The target is 5-hydroxyisourate hydrolase from Pseudomonadota.

Target sequence: MAKAWLRMCLGALLVLLSSQPCVADDNPLSVHVLNTTTGLPSANVSVTLDKKIDGHWQPLAQALTDAQGRVKQLYPAQQAMQSGVYRVTFQTGQWFEQRGEKTFFPEASVVFSVDGTVAHYHIPLLISPYGYSTYRGN

Starting minibinder sequence: MTDKEMIELAYEEAKKRGGTPIRIYNDEESGKIVLIAKNPKASFVILVDEDGNIEVIEFPYKQ

Structure prediction before any mutation:
Amino acid sequence: MAKAWLRMCLGALLVLLSSQPCVADDNPLSVHVLNTTTGLPSANVSVTLDKKIDGHWQPLAQALTDAQGRVKQLYPAQQAMQSGVYRVTFQTGQWFEQRGEKTFFPEASVVFSVDGTVAHYHIPLLISPYGYSTYRGN
Amino acid sequence: MTDKEMIELAYEEAKKRGGTPIRIYNDEESGKIVLIAKNPKASFVILVDEDGNIEVIEFPYKQ
């Protein structure tokens, strides 16, 4: 009786605390991973972002894709995306291996240029054990 | 064109290729309708934009 009542009160407090708004900025970079064999999004894909600085790749961020196969905010928070050459690397080999599938591709990378005139970049990745591709929206 | 028209183009293209649709969705971030389909040789993705341009990307099961 008392334990159940205490859990209900604690649950209400946690809901209130978890509902507090956070200041969010418009993140300039998102990615989406889709398994073309199943037609389903690929959750828990490890993703890294690098920027080319003085001829070297400098790490900027790391994330996992969510249940919808997305990283919605891949660029570091509260930073304007600077012009330059970027690389997003998807650890798709690990993802397939964890599912018992073999692939020739231990990872997939997309290199792209940012010129500072576009507020948001989206990098979709289509994967199968046999190949991968990206596409552009406009 | 409308989303309905783009979806119709995507399904027509899949039918032309003997494909069975698996999933279709509107990728609002790219402005494209994305249809994923398969036939005995490959899975493939049909992309349709707002101008009615169609791109098809094939993923053969065997190389």

Nothing here has been tested in the laboratory: all structures and all effects on binding are computed.

## Round 1

The binder takes four mutations: Asp27 to Ser, Ser30 to Tyr, Ile57 to Val and Pro60 to Val. Predicted binding is reduced relative to the starting design, which remains the best design so far. Neither molecule is placed reliably on the target, so no contact explains the difference.

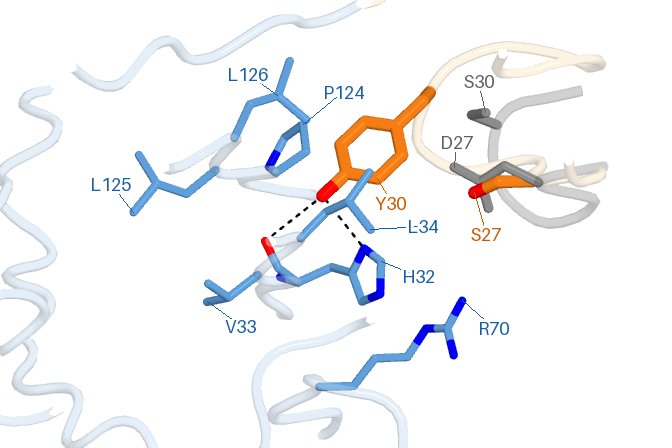
Ser30 to Tyr and Asp27 to Ser near target His32, Leu34, Arg70 and Pro124, with the old binder overlaid on the new pose (old side chains gray, new ones orange, target residues blue). These views use one predicted model apiece and draw its polar contacts as dashes; the text goes by what most predictions agree on, which may be fewer bonds.

## Round 2

With Glu29 to Asp in a loop and Ile36 to Val in the second strand, predicted binding is essentially unchanged. Both side chains become shorter while keeping their chemical character, and the binding mode stays uncertain. The starting design is retained.

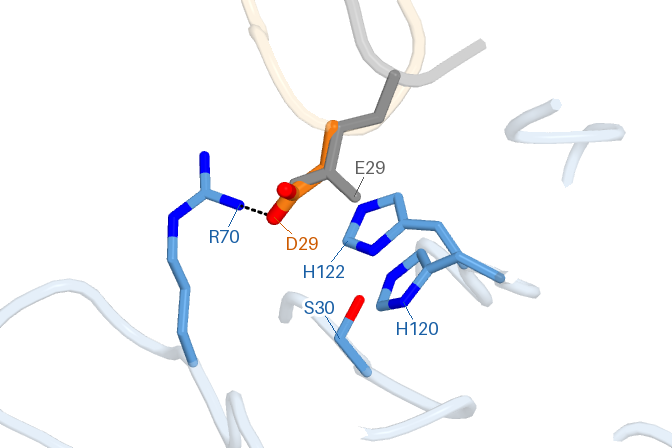
Glu29 to Asp, with target Ser30, Arg70, His120 and His122.

## Round 3

Ser30 to Ala and Lys32 to Met together give a better predicted binder, and both are carried forward. The binder now has a well-defined pose. Its Ala30, in a loop, forms a backbone-to-backbone hydrogen bond with target Asn138, while Met32 on the second strand lies against target Tyr135 and Gly137. An uncharged, flexible side chain plausibly suits that aromatic surface better than lysine does, though the two mutations cannot be credited separately.

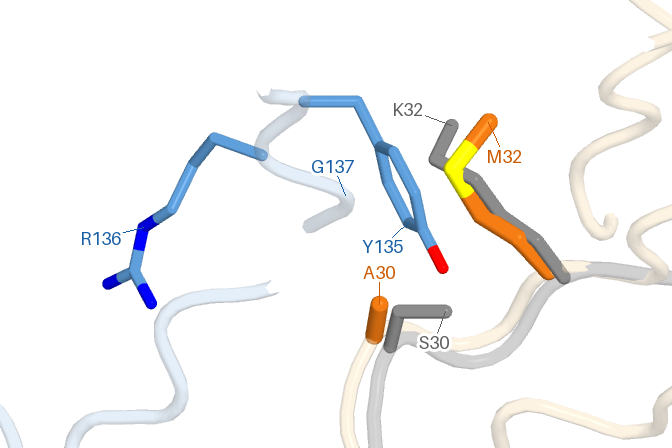
Ser30 to Ala and Lys32 to Met, beside target Tyr135, Arg136 and Gly137.

## Round 4

Asp27 to Ser, Glu29 to Ile and Leu47 to Met are strongly disfavored by the calculation, and the pose becomes unreliable. In the best design so far, Asp27 hydrogen-bonds to target Tyr135 and Leu47 rests against the same residue, while Glu29 hydrogen-bonds to target Ser30, His120 and His122. Isoleucine has no polar group to offer these partners and serine has less reach than aspartate, so the loss of polar anchors is a likely cause.

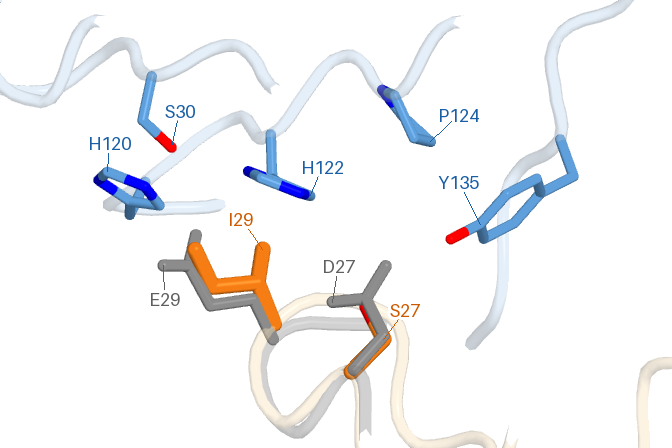
Glu29 to Ile and Asp27 to Ser, with the variant superimposed on the earlier design's pose near target Ser30, His120, His122 and Tyr135.

## Round 5

Predicted affinity is higher with the single mutation Ile22 to Leu, which is kept. On the binder's first strand, isoleucine only grazes the target segment from Thr36 to Gly39, whereas leucine settles against Thr38 and Gly39. Moving the branch point one carbon farther from the backbone seems to fit this surface better.

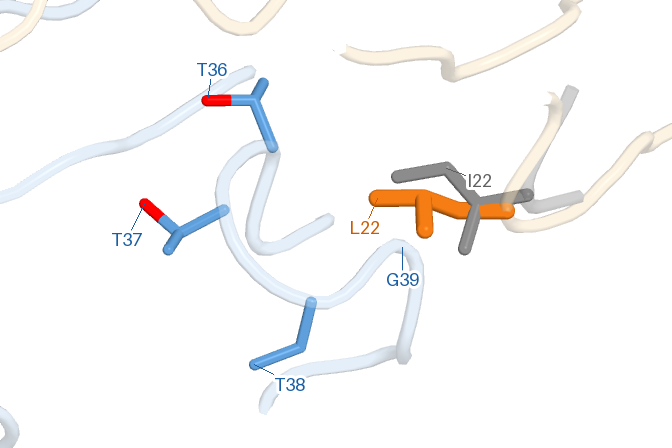
Ile22 to Leu, next to target Thr36 through Gly39.

## Round 6

Combining Met32 to Phe, Ser43 to Asp, Val45 to Ile and Phe59 to Tyr yields a much poorer predicted binder, with no dependable pose. All four positions had been in the interface. Besides the Met32 contacts, Ser43 hydrogen-bonded to the backbone of target Thr36, Val45 touched target Thr36 and Leu126, and Phe59 covered those two along with Ser128, Gly131 and Tyr132. Every replacement is larger, so crowding is plausible, but the set does not reveal which one matters.

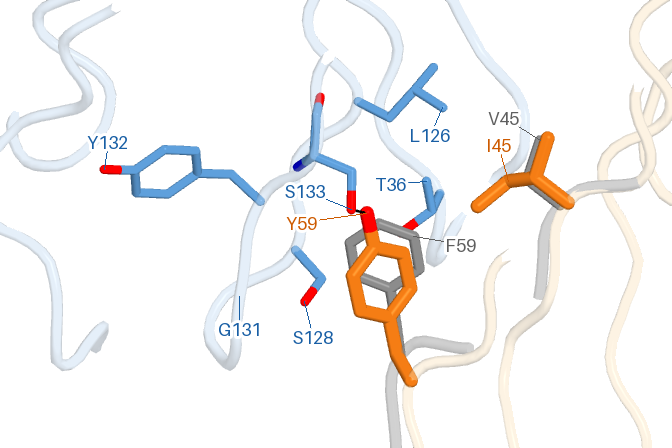
Phe59 to Tyr and Val45 to Ile, with target Thr36, Leu126, Ser128 and Tyr132.

## Round 7

Glu29 to Gly, Tyr61 to Arg and Lys62 to Arg are computed to be unfavorable, and none is kept. Glycine gives up the hydrogen bonds to target Ser30, His120 and His122 and is left just brushing His122. Binder position 61 makes no lasting contact either way, and Arg62 meets target Tyr130 as lysine did. Ala30 and Ser43 gain packing on target Tyr135 and Thr36, respectively, but this apparently does not make up for the missing glutamate.

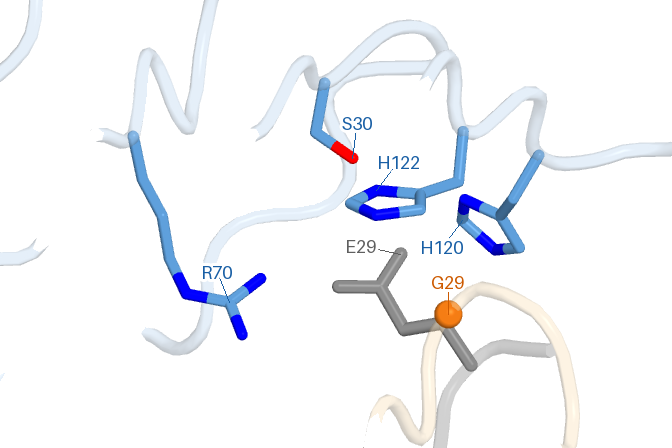
Glu29 to Gly, facing target Ser30, Arg70, His120 and His122.

## Round 8

Met32 to Ile, made alone, lowers predicted affinity, so methionine stays. Both residues lie against target Tyr135 and Gly137, and the contacts therefore do not explain the drop. Methionine's longer, unbranched chain may adapt to this surface more readily, which would mean that being hydrophobic is not enough.

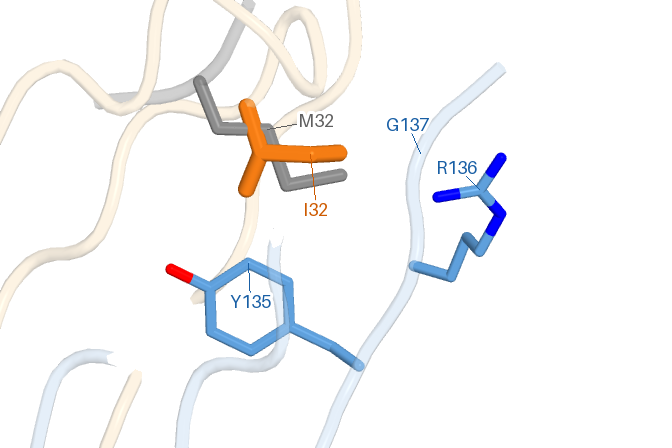
Met32 to Ile, alongside target Tyr135, Arg136 and Gly137.

## Round 9

Leu22 to Glu, Asp27 to Leu and Val34 to Ile reduce predicted binding sharply, leaving the binder's placement uncertain. Glu22 brings a charge to where leucine met target Thr38 and Gly39. Leu27 cannot reproduce the hydrogen bond to target Tyr135, and Ile34 adds bulk where valine already touched that tyrosine. Any of these could contribute, and all are discarded.

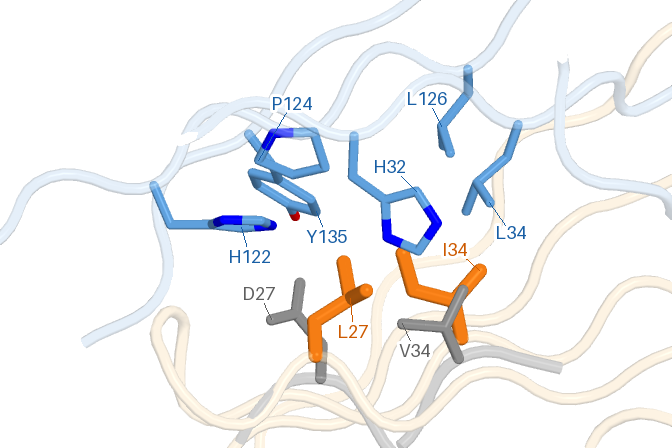
Asp27 to Leu and Val34 to Ile, with target His32, Leu34, His122 and Tyr135.

## Round 10

Val45 to Ile on its own is computed to be highly unfavorable. Valine, on the binder's third strand, fits against target Thr36 and Leu126, and with just one more carbon the model no longer finds a convincing pose. The space here appears to be tight. This mutation could have been enough to cause the outcome of round 6, so that round says little about its other three.

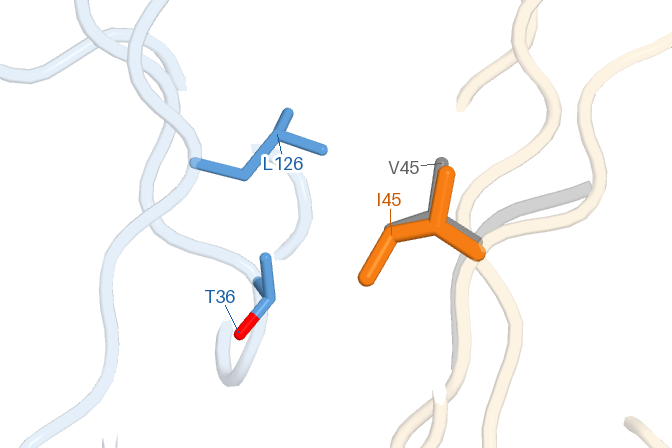
Val45 to Ile, opposite target Thr36 and Leu126.

## Round 11

Three loop mutations, Gly19 to Leu, Asn39 to Gly and Tyr61 to Phe, improve predicted binding and join the best design so far. Binder positions 19 and 39 have no consistent target contact before or after. Phe61 picks up a glancing contact with target Thr37, and Ser43 now packs against target Thr36. These small shifts do not clearly account for the gain, which may come from the shape of the binder's own loops.

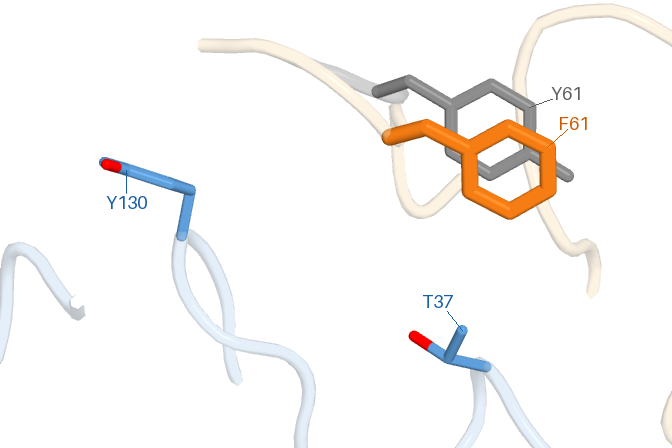
Tyr61 to Phe, with target Thr37 and Tyr130.

## Round 12

Predicted affinity is far lower with Asp27 to Ser, Glu29 to Asp, Ser43 to Asp and Leu47 to Gln, and the defined pose is lost. Asp29 keeps the charge but may fall short of target Ser30, His120 and His122. Ser27 and Gln47 alter residues that met target Tyr135, and Asp43 puts a charge beside target Thr36. The neutral result for Glu29 to Asp in round 2 offers no reassurance, since that design had no established interface to lose.

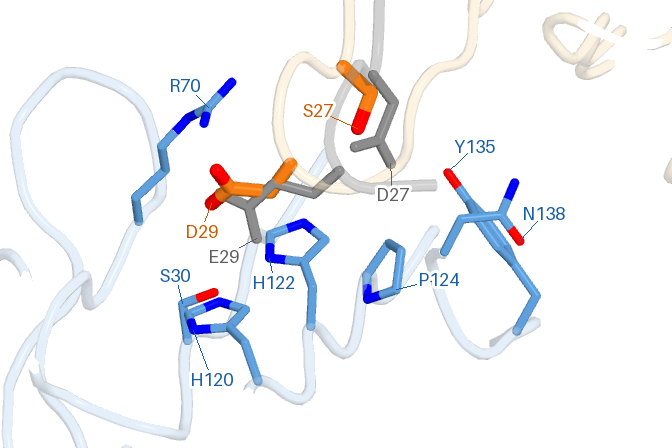
Glu29 to Asp and Asp27 to Ser, near target Ser30, Arg70, His120, His122 and Tyr135.

## Round 13

The calculation heavily disfavors Asp27 to His, Glu29 to Arg and Gln63 to Asn, although the binder keeps a pose. His27 still hydrogen-bonds to target Tyr135 and adds His32. Arg29 bonds to target His120 and the backbone of target Asp25, but loses Ser30 and His122. Asn63 skims target Tyr130 as glutamine did, and binder Leu22 and Tyr25 gain packing. With so much contact remaining, charge is a likely explanation: two acids are removed and an arginine is added near target Arg70.

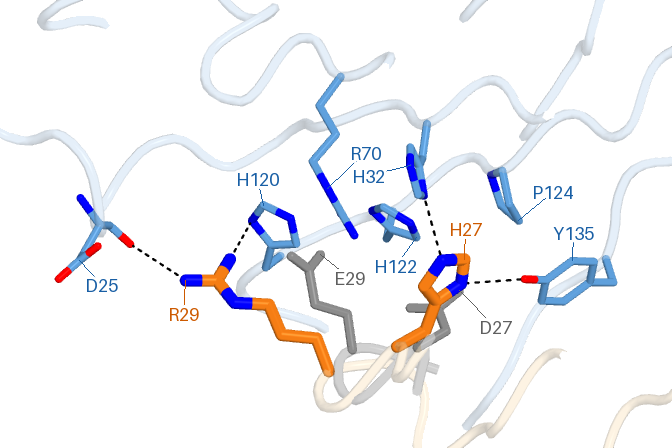
Glu29 to Arg and Asp27 to His, among target Asp25, His32, Arg70, His120, His122 and Tyr135.

## Round 14

Leu22 to Gln, Asp27 to Glu, Glu29 to Leu and Leu47 to Met make a poorer predicted binder. Gln22 turns what is by now a faint contact into a hydrogen bond with the backbone of target Thr38, and Met47 stays on target Tyr135. Glu27 leaves Tyr135 for target His32, His122 and a salt bridge with Arg70, while Leu29 touches target His120 and His122 without hydrogen bonds. Farther away, binder Ile57 loses target Ser133 and Phe59 loses Gly131. The new bonds apparently do not repay these losses, and the variant is dropped.

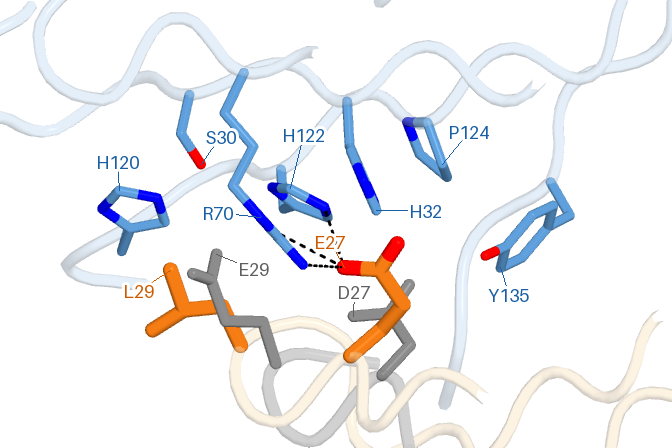
Asp27 to Glu and Glu29 to Leu, with target His32, Arg70, His120, His122 and Tyr135.

## Round 15

Asp27 to Asn leaves predicted binding about the same, and aspartate is retained. Asparagine no longer packs against target Tyr135 but preserves the hydrogen bond to it and adds one to His122, while binder Glu29 gains a salt bridge with target Arg70. This suggests that size and hydrogen bonding matter more than charge at position 27, at least while Glu29 is present.

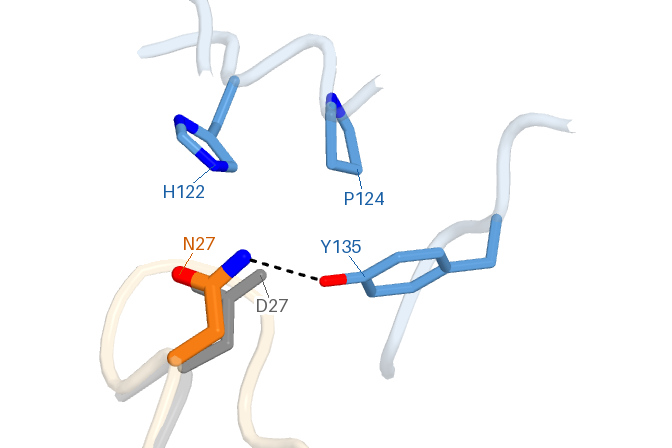
Asp27 to Asn, beside target His122, Pro124 and Tyr135.

## Round 16

Thr2 to Ser, Met6 to Arg and Lys62 to Ser are favored by the calculation and carried forward. Binder positions 2 and 6, the latter in the helix, make no regular contact with the target. Ser62 lightly touches target Tyr130, with which Lys62 no longer had steady contact. Binder Glu29 gains the salt bridge with target Arg70, but that also appeared in round 15 without a benefit, so the contacts leave the improvement largely unexplained.

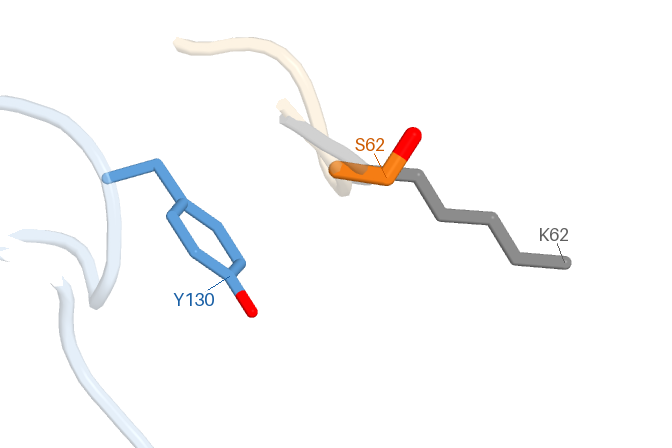
Lys62 to Ser, near target Tyr130.

## Round 17

With Ala37 to Thr, Lys38 to Arg, Pro40 to Glu and Phe44 to Tyr, predicted binding is improved, and all four are kept. None of these positions held a stable target contact before, and only Arg38 makes one now, a hydrogen bond to the backbone of target Thr37. Arginine's reach and hydrogen-bond donors suit such a partner. The others could act through the binder's fold, as threonine is well suited to a strand, but no mutation is tested alone.

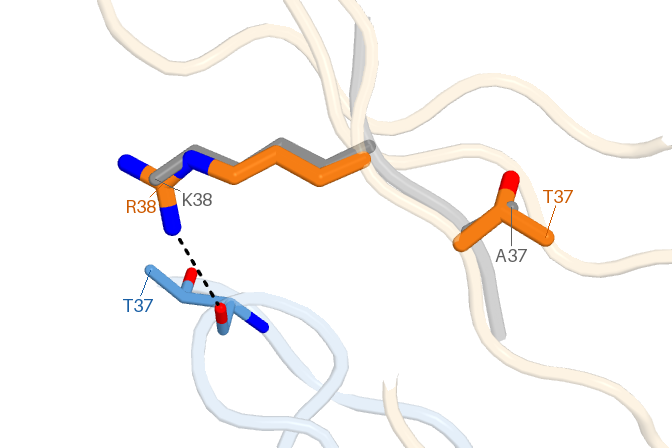
Lys38 to Arg and Ala37 to Thr, with target Thr37.

## What the target wants

The round 17 design is the best overall, with a confidently modelled interface and far higher predicted affinity than the start.

Final sequence: MSDKERIELAYEEAKKRGLTPLRIYNDEEAGMIVLITRGEKASYVILVDEDGNIEVIEFPFSQ

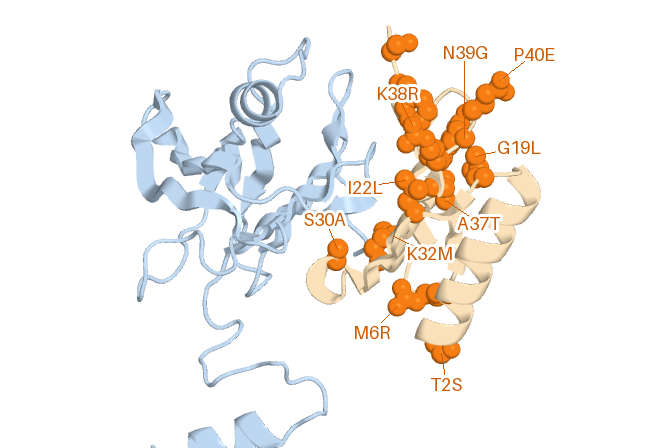
The whole final complex, with the target pale blue, the binder pale orange and side chains that differ from the start as orange spheres.

The predictions favor surrounding target Tyr135 with nonpolar side chains, here binder Ala30, Met32, Val34 and Leu47, together with a short hydrogen-bonding residue at position 27, either Asp or Asn. At position 32 they prefer methionine to isoleucine.

At the polar patch formed by target Ser30, Arg70, His120 and His122, they favor glutamate at binder position 29, which has the length and charge to engage these residues. Every replacement tried once the pose was established lowers predicted affinity, though always in company with other mutations.

Around target Thr36 and Leu126, the calculation favors a close fit. Binder Val45 sits beside Phe59, whose ring extends over target Ser128 and Gly131 to Ser133, and Ile57 also meets Ser133. Along the neighboring target segment, binder Ser43, Arg38 and Tyr25 hydrogen-bond to the backbone of Thr36, Thr37 and Gly39, respectively, and binder Ile36 lies against target Leu34, Thr36 and Gly39. Leucine is preferred to isoleucine at binder position 22, although its contact is not prominent in the final model.

The clearest thing to avoid, according to the predictions, is extra bulk at position 45. Combinations that remove the acid at position 29, reverse its charge or give up the hydrogen bond from position 27 to target Tyr135 are also disfavored. The later predicted gains come from mutations at the rim of the interface or outside it, with these central residues left in place.